On the surface that this binder covers, one lysine of the target stands out, because its backbone matters as well as its charged side chain. The target is type III pantothenate kinase from an unclassified Spiroplasma, an enzyme that helps make coenzyme A; the chain shown may be only one of its domains.

Target sequence: MKLLVDIGNSLIHLGVYQENQKVFYEQLSSNINVDKLLSCMEEFLEPFLLKIQRCIVSGVKPQFNSVIELLVEKYCWNYLLVDSVLKKILNLF

The binder is a nanobody, numbered sequentially along the chain shown, as is the target.

Starting binder: QVQLVETGGGLVQAGGSLRLSCVASGGSISTYLMGWFRQAPGKERDFVAGISWSGSSTYYQDSVKGRFTISRDNAKNTVYLQMNSLKPEDTAVYYCKAVRLYYRSRGSDDNVWGRGTLVTVSS

Predicted structure:
């Protein structure tokens, strides 16, 4: 099971995929506080937190990358930061 | 610091049942997301089941749904895994995990593993 996080200028997109099929989707404002982002992600993703094996992140704001890295360490996910070209090749959003 | 100890593993015939217990010491698990994982020989550790801190929500790997039941008793500081209709492919070392949700920089107890208990299912 994979978590995809797309950090855009206006929205953060959260997608959970099983065998390349989306099983969950949620979005958040990119104006969210970093502490609120952590709690919102754990709340939204609670059914999946222990099932996820890989987290793929595209787009960057340094303050949000730090939150994602905390979750990756906490839940022992494989972390991959991708650019927009690799994201299109993976076709996962 | 929270420590987790799994018990209840052993040898069982296919179609049989086992109940695993995960007893916590050194702190309460009442605020923790609890889970069971398993590792078969030569394979990676894989998710089996999870339960919210209140016990109101449970989560299962598809291959065990309907056969395994996770539960918790916060008064006994214990999490259970009832395993029914066991198959040879369920043979693994089973690990308990405790994770504190919504926690930042409070201490060392936000991510804890147990030592494991072996389950062998013979055909």
């Amino acid at each position: 099971m994979k978590l995809l996080v797309d950090i855009g200028n206006s929205l953060i997109h959260l997608g959970v995929y099983q065998e390349n099929q989306k099983v969950f989707y949620e979005q958040l404002s990119s104006n969210i506080n970093v502490d609120k982002l952590l709690s919102c992600m754990e709340e939204f993703l609670e059914p999946f937190l222990l099932k996820i094996q890989r987290c793929i992140v595209s787009g960057v704001k340094p303050q949000f990358n730090s939150v994602i890295e905390l979750l990756v360490e906490k839940y022992c996910w494989n972390y991959l930061l991708v650019d927009s070209v690799l994201k299109k090749i993976l076709n996962l959003f | 610091q929270v420590q987790l100890v799994e018990t209840g593993g052993g040898l069982v015939q296919a179609g049989g049942s086992l109940r695993l217990s995960c007893v916590a010491s050194g702190g309460s698990i009442s605020t923790y997301l609890m889970g069971w994982f398993r590792q078969a020989p030569g394979k990676e550790r894989d998710f089996v089941a999870g339960i919210s801190w209140s016990g109101s929500s449970t989560y299962y790997q598809d291959s065990v749904k309907g056969r395994f039941t996770i539960s918790r008793d916060n008064a006994k500081n214990t999490v259970y895994l009832q395993m029914n209709s066991l198959k040879p492919e369920d043979t693994a070392v089973y690990y308990c995990k405790a994770v504190r949700l919504y926690y930042r920089s409070r201490g060392s107890d936000d991510n804890v593993w147990g030592r494991g208990t072996l389950v062998t299912v013979s055909s």

The lysine is Lys74 of the target. The binder's third loop meets it three ways in the starting model: Val99 lies against it and Tyr75, Arg100 hydrogen-bonds to it through its own backbone, and the Asn111 side chain hydrogen-bonds to its backbone. Beside it runs a helical surface with acidic Glu42 and Glu46 and greasy Leu49 and Leu50. Leu101 and Tyr102 of the third loop cover the acidic part, while Leu33 in the first loop and framework Phe37 and Phe47 sit on the leucines. Tyr59, in the second loop, rests on Glu46 and Pro47, and the backbone of framework Tyr60 hydrogen-bonds to Lys51. All these structures and binding effects are calculated, not measured, and only experiments can confirm them.

The first variant carries arginine in place of Met34 in the first loop, with glutamine in place of Val99 and tyrosine in place of Leu101 in the third. It is predicted to impair binding severely. Met34 only grazes target Leu50, but Val99 covers Lys74 and Tyr75, and Leu101 covers Glu42 and Glu46. The model finds no reliable placement for the variant. Glutamine's polarity probably suits the Val99 site poorly, though the three mutations cannot be separated.

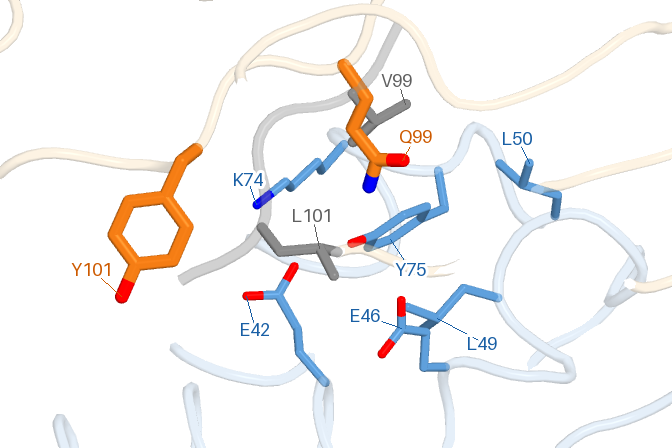
Glutamine in place of Val99 and tyrosine in place of Leu101 (orange, old side chains gray), laid onto the earlier design's pose near target Glu42, Glu46, Leu49, Leu50, Lys74 and Tyr75 (blue). Only one of the repeated predictions is pictured each time, with dashes for its possible hydrogen bonds; a bond that most other predictions lack is treated as absent in the text.

Next, leucine replaces Arg100 in the third loop. Predicted affinity is essentially unchanged, and the best design so far keeps its arginine. The hydrogen bond to target Lys74 comes from the binder's backbone and survives the mutation, which probably explains why the side chain matters so little.

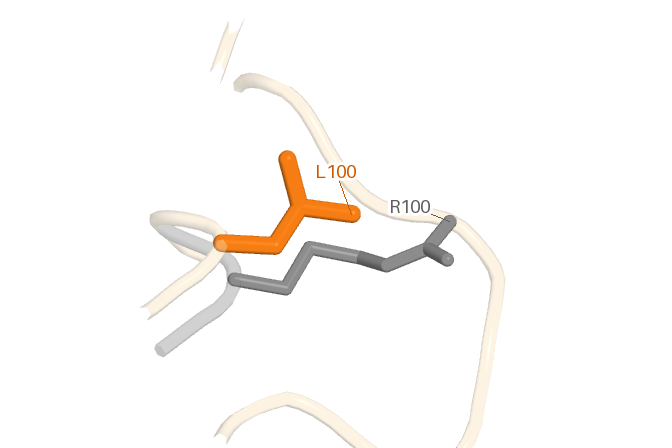
Leucine in place of Arg100, with no target residue close enough to be drawn.

Another variant has glutamine in place of Gly35, at the end of the first loop. The predicted effect is strongly negative. Glycine barely reaches target Leu50, and with glutamine the model no longer gives a dependable pose. This is a lone mutation, so the loss belongs to it; a likely reason is that the much larger side chain crowds a tight spot.

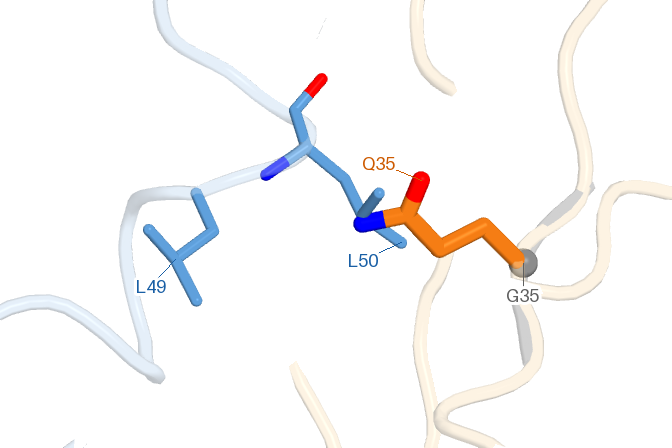
Glutamine in place of Gly35, laid onto the earlier design's pose near target Leu49 and Leu50.

Three mutations come together here: glutamate in place of Met34, glutamine in place of Lys97 and leucine in place of Tyr102. The modelled interaction gets weaker. Met34 and Lys97 make only marginal contacts, with Leu50 and with Lys74, Tyr75 and Cys76 respectively. Tyr102 lies on target Glu42 and hydrogen-bonds to it through its backbone. None of these contacts can be traced with confidence in the variant. Losing the aromatic ring at 102 may contribute, but the blame is shared.

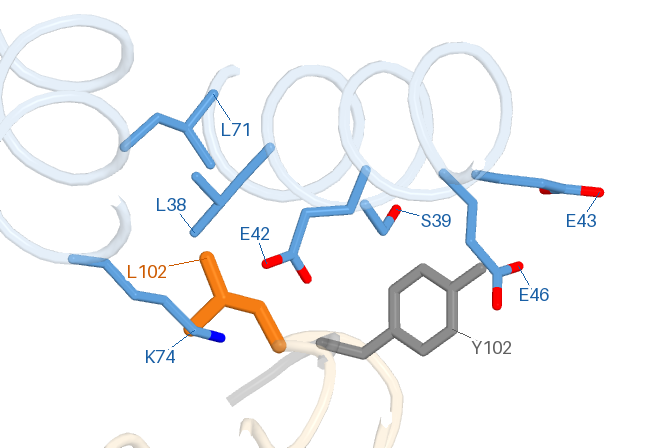
Leucine in place of Tyr102 near target Leu38, Ser39, Glu42, Glu43, Glu46, Leu71 and Lys74.

With leucine in place of Arg106, also in the third loop, binding is predicted to improve, and the mutation is carried forward. The arginine has no lasting contact with the target, whereas the leucine settles against Glu73 and Lys74. The binder's Lys97 also gains a side-chain hydrogen bond to the backbone of Lys74. Leucine's nonpolar surface probably finds cover here that the charged arginine does not.

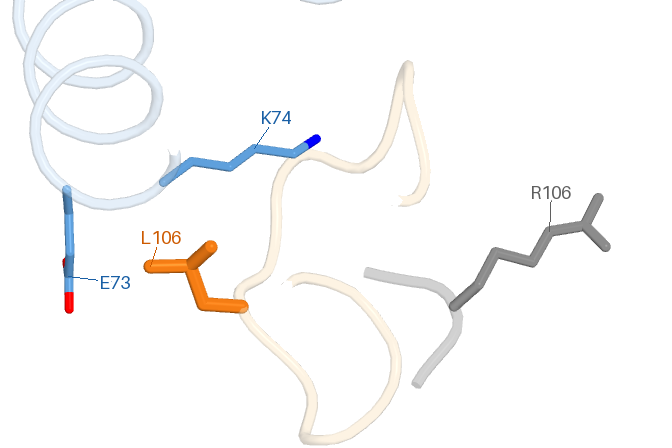
Leucine in place of Arg106, with the old binder laid onto the new pose, near target Glu73 and Lys74.

On that design, valine replaces Gly35, tryptophan replaces Arg100 and tyrosine replaces Asp110. The variant is predicted to bind far less well. Gly35 and Asp110 each make only slight contact, with Leu50 and Lys74, while Arg100 offers its backbone hydrogen bond to Lys74. The variant's pose is too uncertain to show what replaces them. All three side chains grow, so crowding is a fair guess, but no single mutation can be blamed.

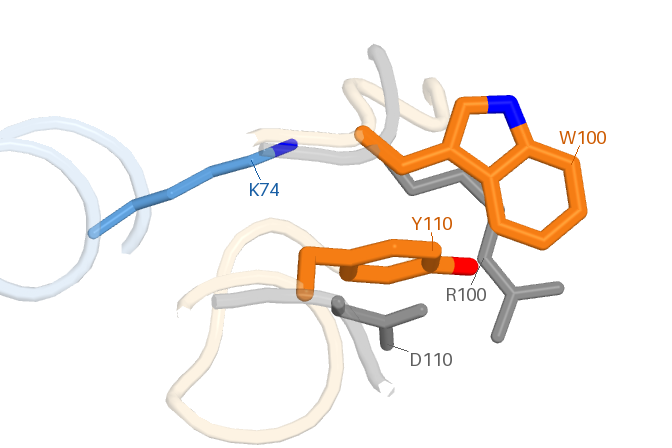
Tryptophan in place of Arg100 and tyrosine in place of Asp110, laid onto the earlier design's pose near target Lys74.

Tryptophan in place of Arg104, in the third loop, makes the next variant. Predicted affinity is much lower. In the best design so far, Arg104 forms a salt bridge with target Asp35 and lies along Leu38; with tryptophan, the pose cannot be trusted. Tryptophan has no positive charge to pair with Asp35, which is the probable cause.

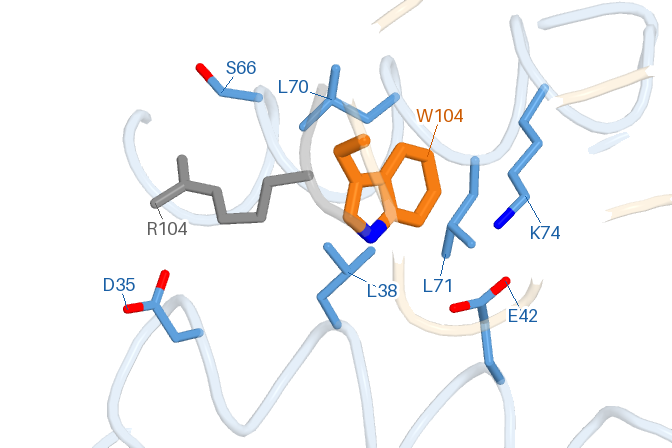
Tryptophan in place of Arg104 near target Asp35, Leu38, Glu42, Ser66, Leu70, Leu71 and Lys74.

Glycine then takes the place of Arg104. Again the modelled interaction gets much weaker. The same salt bridge and the same cover over Leu38 are at stake, and no secure placement emerges. A bulky ring and a bare glycine both fail in the prediction, which points to the missing charge rather than to size alone.

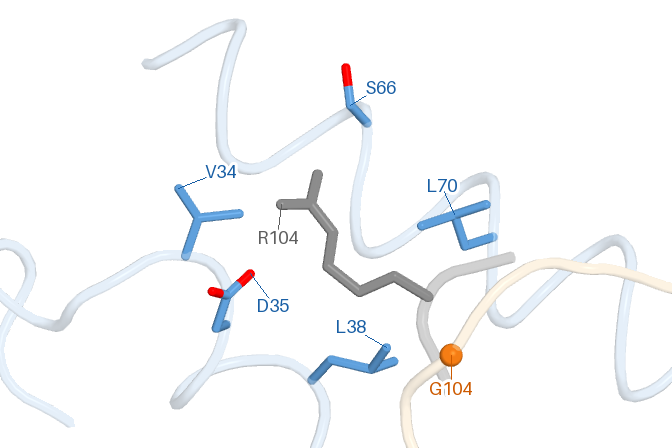
Glycine in place of Arg104 near target Val34, Asp35, Leu38, Ser66 and Leu70.

In another variant, asparagine stands in place of both Val99 and Tyr102. The predicted effect is strongly negative. Val99 sits on target Lys74 and Tyr75, while Tyr102 covers Ser39 and Glu42 and keeps its backbone hydrogen bond to Glu42. The variant has no well-defined pose. Asparagine is more polar than valine and lacks tyrosine's ring, so either change could plausibly hurt.

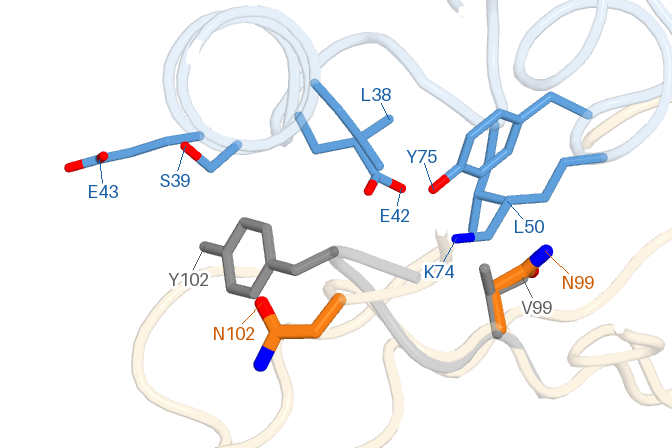
Asparagine in place of Val99 and Tyr102, laid onto the earlier design's pose near target Leu38, Ser39, Glu42, Glu43, Leu50, Lys74 and Tyr75.

Tyrosine in place of Leu33, in the first loop, is tested alone. It is predicted to impair binding badly. Leu33 nestles against target Glu46, Leu49 and Leu50, and the model cannot place the tyrosine variant reliably. The new side chain is larger and more polar, a probable mismatch for a site lined by two leucines.

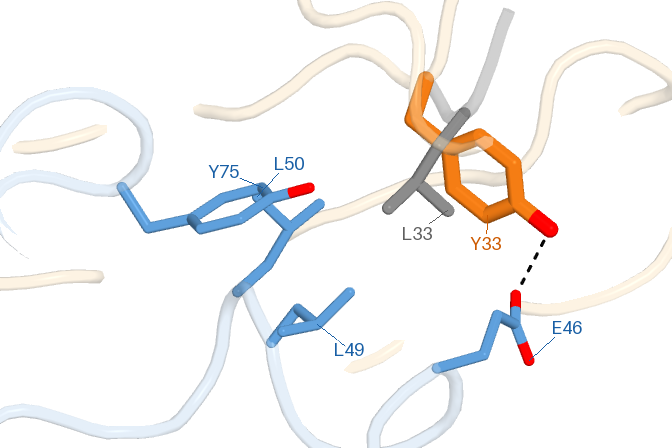
Tyrosine in place of Leu33 near target Glu46, Leu49, Leu50 and Tyr75.

Glutamine in place of Tyr103, in the third loop, gives a variant whose predicted affinity is higher, so the mutation joins the best design so far. Both side chains make the same faint contacts with target Leu38, Glu42, Leu70 and Lys74. The contacts do not explain the gain.

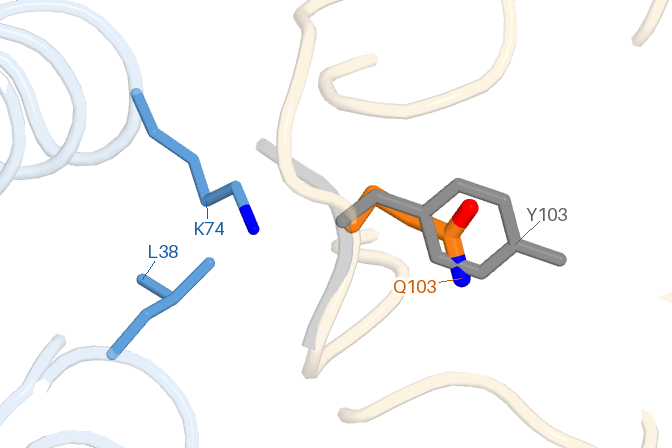
Glutamine in place of Tyr103 near target Leu38 and Lys74.

Phenylalanine in place of Lys97, tyrosine in place of Leu101 and aspartate in place of Asn111 now appear together. Predicted binding drops sharply. The side chains of Lys97 and Asn111 both hydrogen-bond to the backbone of target Lys74, and Leu101 lies on Glu42; none of this can be confirmed in the variant's unsettled pose. Tyrosine's extra size and polarity at 101 may be part of the problem, but the three effects are tangled.

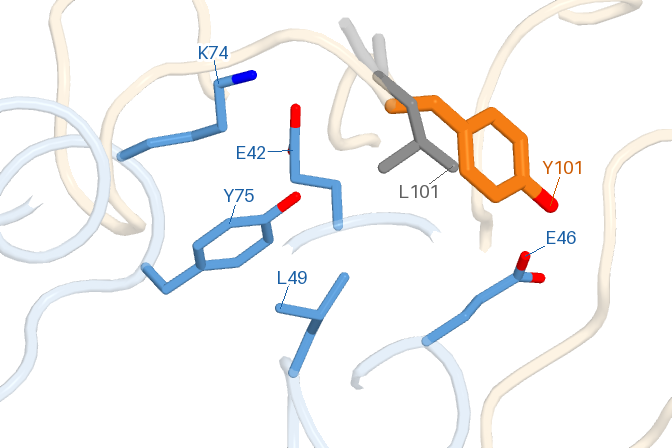
Tyrosine in place of Leu101, laid onto the earlier design's pose near target Glu42, Glu46, Leu49, Lys74 and Tyr75.

The following variant has alanine in place of Met34, arginine in place of Ser57 and glutamate in place of Tyr59. Binding is predicted to improve, and all three mutations are kept. Alanine touches Leu50 as lightly as methionine did. In the second loop, Arg57 now lies on Pro47, and its side chain hydrogen-bonds to the backbones of Glu43 and Phe44. Tyr59 gives up Glu46 and Pro47, and Glu59 forms a salt bridge with Lys51. Nearby, Ser52 now covers Glu46 and the backbone of Trp53 hydrogen-bonds to it, while Asp62 comes near the like charge of Glu19. Lys97 loses its hydrogen bond, and Asn111 loses its packing on Lys74. The opposite charges of Glu59 and Lys51 probably help, but the credit is shared.

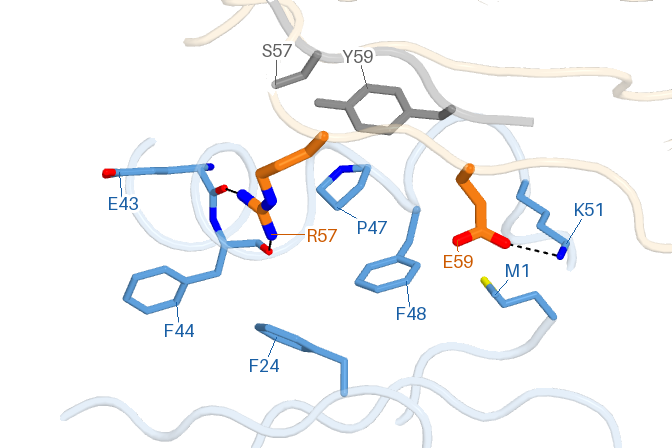
Glutamate in place of Tyr59 and arginine in place of Ser57 near target Met1, Phe24, Glu43, Phe44, Pro47, Phe48 and Lys51.

Back in the third loop, valine replaces Leu101, isoleucine replaces Tyr102 and asparagine replaces Leu106. The modelled interaction gets much weaker. Valine keeps only light contact with target Glu42, Glu46 and Tyr75. Isoleucine loses Tyr102's cover over Ser39, Glu42 and Glu43 and its backbone hydrogen bond, and asparagine leaves Leu70, Glu73 and Lys74. Arg104's salt bridge with Asp35 disappears too. Shorter or more polar side chains probably cover this surface less well, though the shares are unknown.

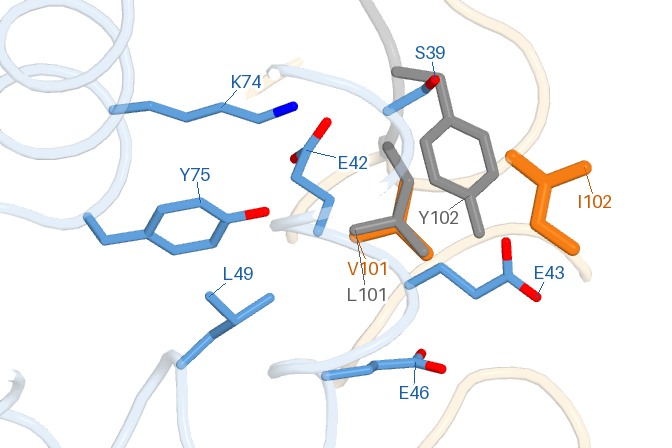
Valine in place of Leu101 and isoleucine in place of Tyr102 near target Ser39, Glu42, Glu43, Glu46, Leu49, Lys74 and Tyr75.

Alanine in place of Trp53, tyrosine in place of Arg104 and glycine in place of Leu106 form another variant. Predicted affinity is lower. Tyr104 covers target Leu38 and Glu42 and hydrogen-bonds to Glu42, but the salt bridge with Asp35 is gone. Ala53 and Gly106 make no lasting contact, and Ser52, Arg57 and Asp62 lose contacts with Glu46, Glu43 and Lys51. The missing positive charge at 104 is again a likely factor, one among several.

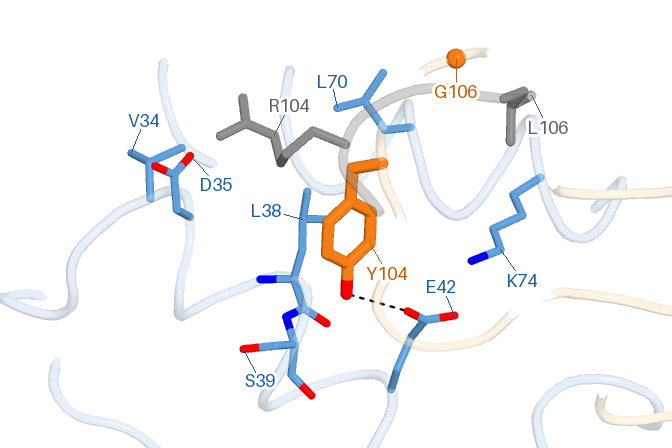
Tyrosine in place of Arg104 and glycine in place of Leu106 near target Val34, Asp35, Leu38, Ser39, Glu42, Leu70 and Lys74.

In the second loop, threonine replaces Ser52 and isoleucine replaces Glu59. The predicted effect is positive, and both mutations are carried forward. Thr52 adds Pro47 to its contact with target Glu46. Ile59 gives up the salt bridge with Lys51 but covers Met1, Pro47, Phe48 and Lys51, while Arg57 loses its hydrogen bond to Glu43. A nonpolar side chain probably suits the greasy neighbours at 59, though the pair is not separated.

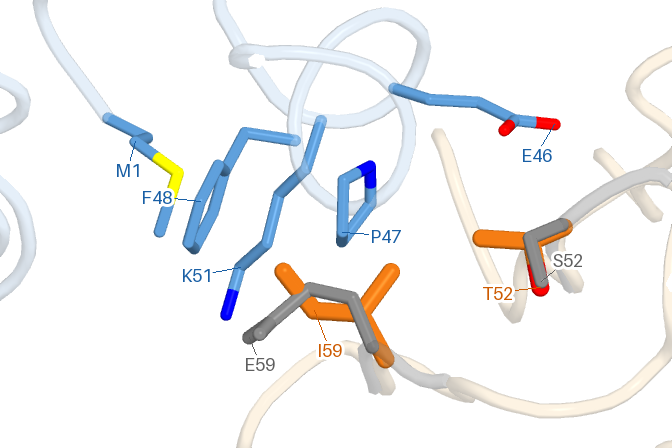
Isoleucine in place of Glu59 and threonine in place of Ser52 near target Met1, Glu46, Pro47, Phe48 and Lys51.

Methionine now returns in place of Ala34, alongside arginine in place of Thr52. This variant is predicted to impair binding. Position 34 still only grazes Leu50. Arg52 gains a salt bridge with target Glu46 but leaves Pro47; Leu33 and the backbone of Trp53 lose contacts with Glu46, and Ile59 loses Met1. Trp53, Lys97 and Leu101 gain contacts with Glu46, Lys74 and Leu49. The added charge pairing perhaps fails to repay what is lost around it, but the two mutations are not separated.

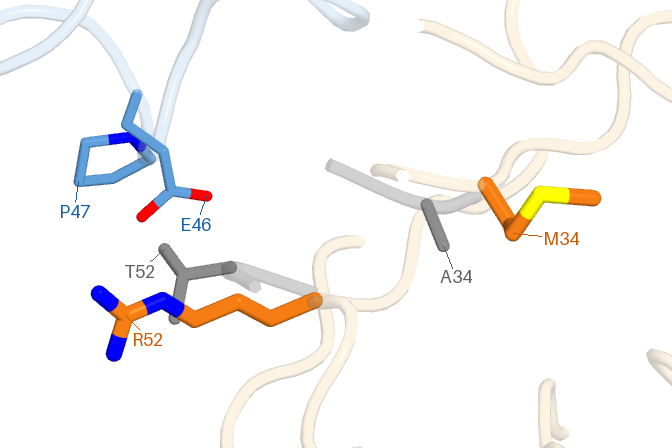
Arginine in place of Thr52 and methionine in place of Ala34 near target Glu46 and Pro47.

Glycine in place of Ala34 is paired with threonine in place of Val99. Predicted binding falls steeply. Ala34 touches Leu50 only lightly, whereas Val99 covers Lys74 and Tyr75; the variant's placement is unreliable. Threonine is close to valine in size but more polar, which may be what the site resists, though glycine could also contribute.

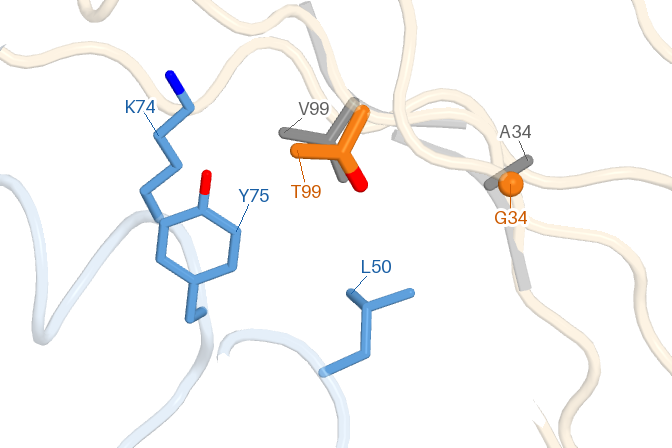
Threonine in place of Val99 and glycine in place of Ala34, laid onto the earlier design's pose near target Leu50, Lys74 and Tyr75.

Threonine again replaces Val99, this time with lysine in place of Tyr102. The variant is predicted to be much the weaker binder. Tyr102 covers target Ser39, Glu42 and Glu43 and hydrogen-bonds to Glu42 through its backbone, and no firm pose shows what lysine does instead. Lysine's charge could attract the glutamates, yet it brings no aromatic ring, a plausible reason for the loss alongside the change at 99.

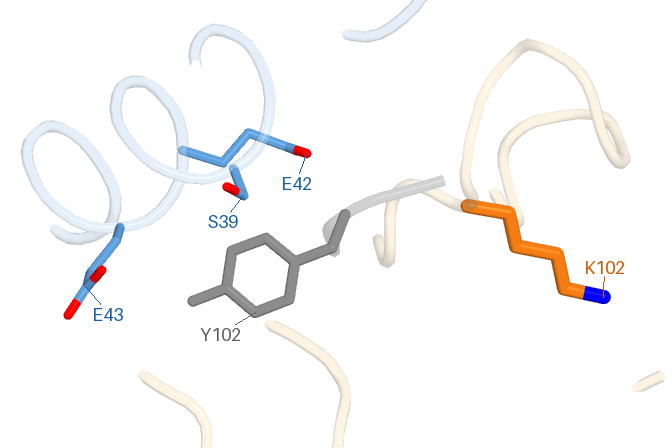
Lysine in place of Tyr102, laid onto the earlier design's pose near target Ser39, Glu42 and Glu43.

The overall best is therefore the design with Ala34, Thr52, Arg57, Ile59, Gln103 and Leu106. It is predicted to bind far more strongly than the starting binder, and its modelled interface is well defined.

Final binder: QVQLVETGGGLVQAGGSLRLSCVASGGSISTYLAGWFRQAPGKERDFVAGITWSGSRTIYQDSVKGRFTISRDNAKNTVYLQMNSLKPEDTAVYYCKAVRLYQRSLGSDDNVWGRGTLVTVSS

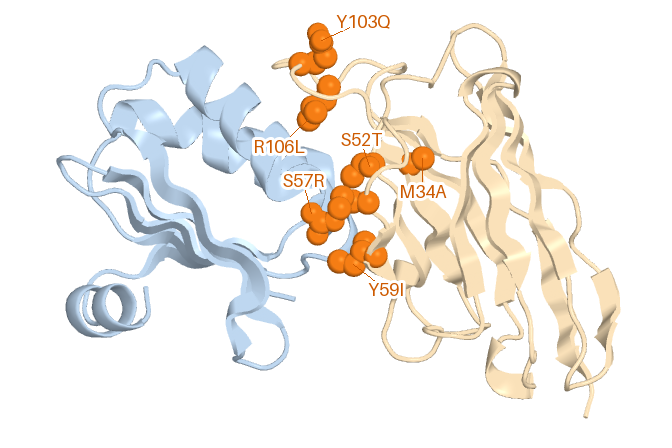
The whole final complex, with the target pale blue, the binder pale orange and the side chains that differ from the start shown as orange spheres.

For this target, the predictions favor a third loop that pairs one well-placed positive charge with mostly nonpolar and aromatic cover. Arg104 is the clearest case: it answers Asp35, and tryptophan or glycine alone is costly. Leu106 is favored over arginine beside Glu73 and Lys74. Val99 should probably stay nonpolar against Lys74 and Tyr75, Leu101 should probably stay leucine, and Tyr102 should probably keep its ring over Ser39, Glu42 and Glu43, although their replacements were always tested in combination. At 100 the backbone does the work, so leucine is tolerated. Glutamine at 103 is favored for reasons the contacts do not show.

In the first loop, Leu33 suits Leu49 and Leu50, and Gly35 should stay small. Alanine at 34 appears in the best design, but its own effect is unknown. In the second loop, Ile59 over Met1, Pro47 and Phe48, with Thr52 and Arg57 beside it, is favored as a group. What the predictions advise against is bulk at 35, the loss of positive charge at 104, and, less certainly, polar side chains at 99 or a new charge at 52 bought at the expense of neighbouring contacts.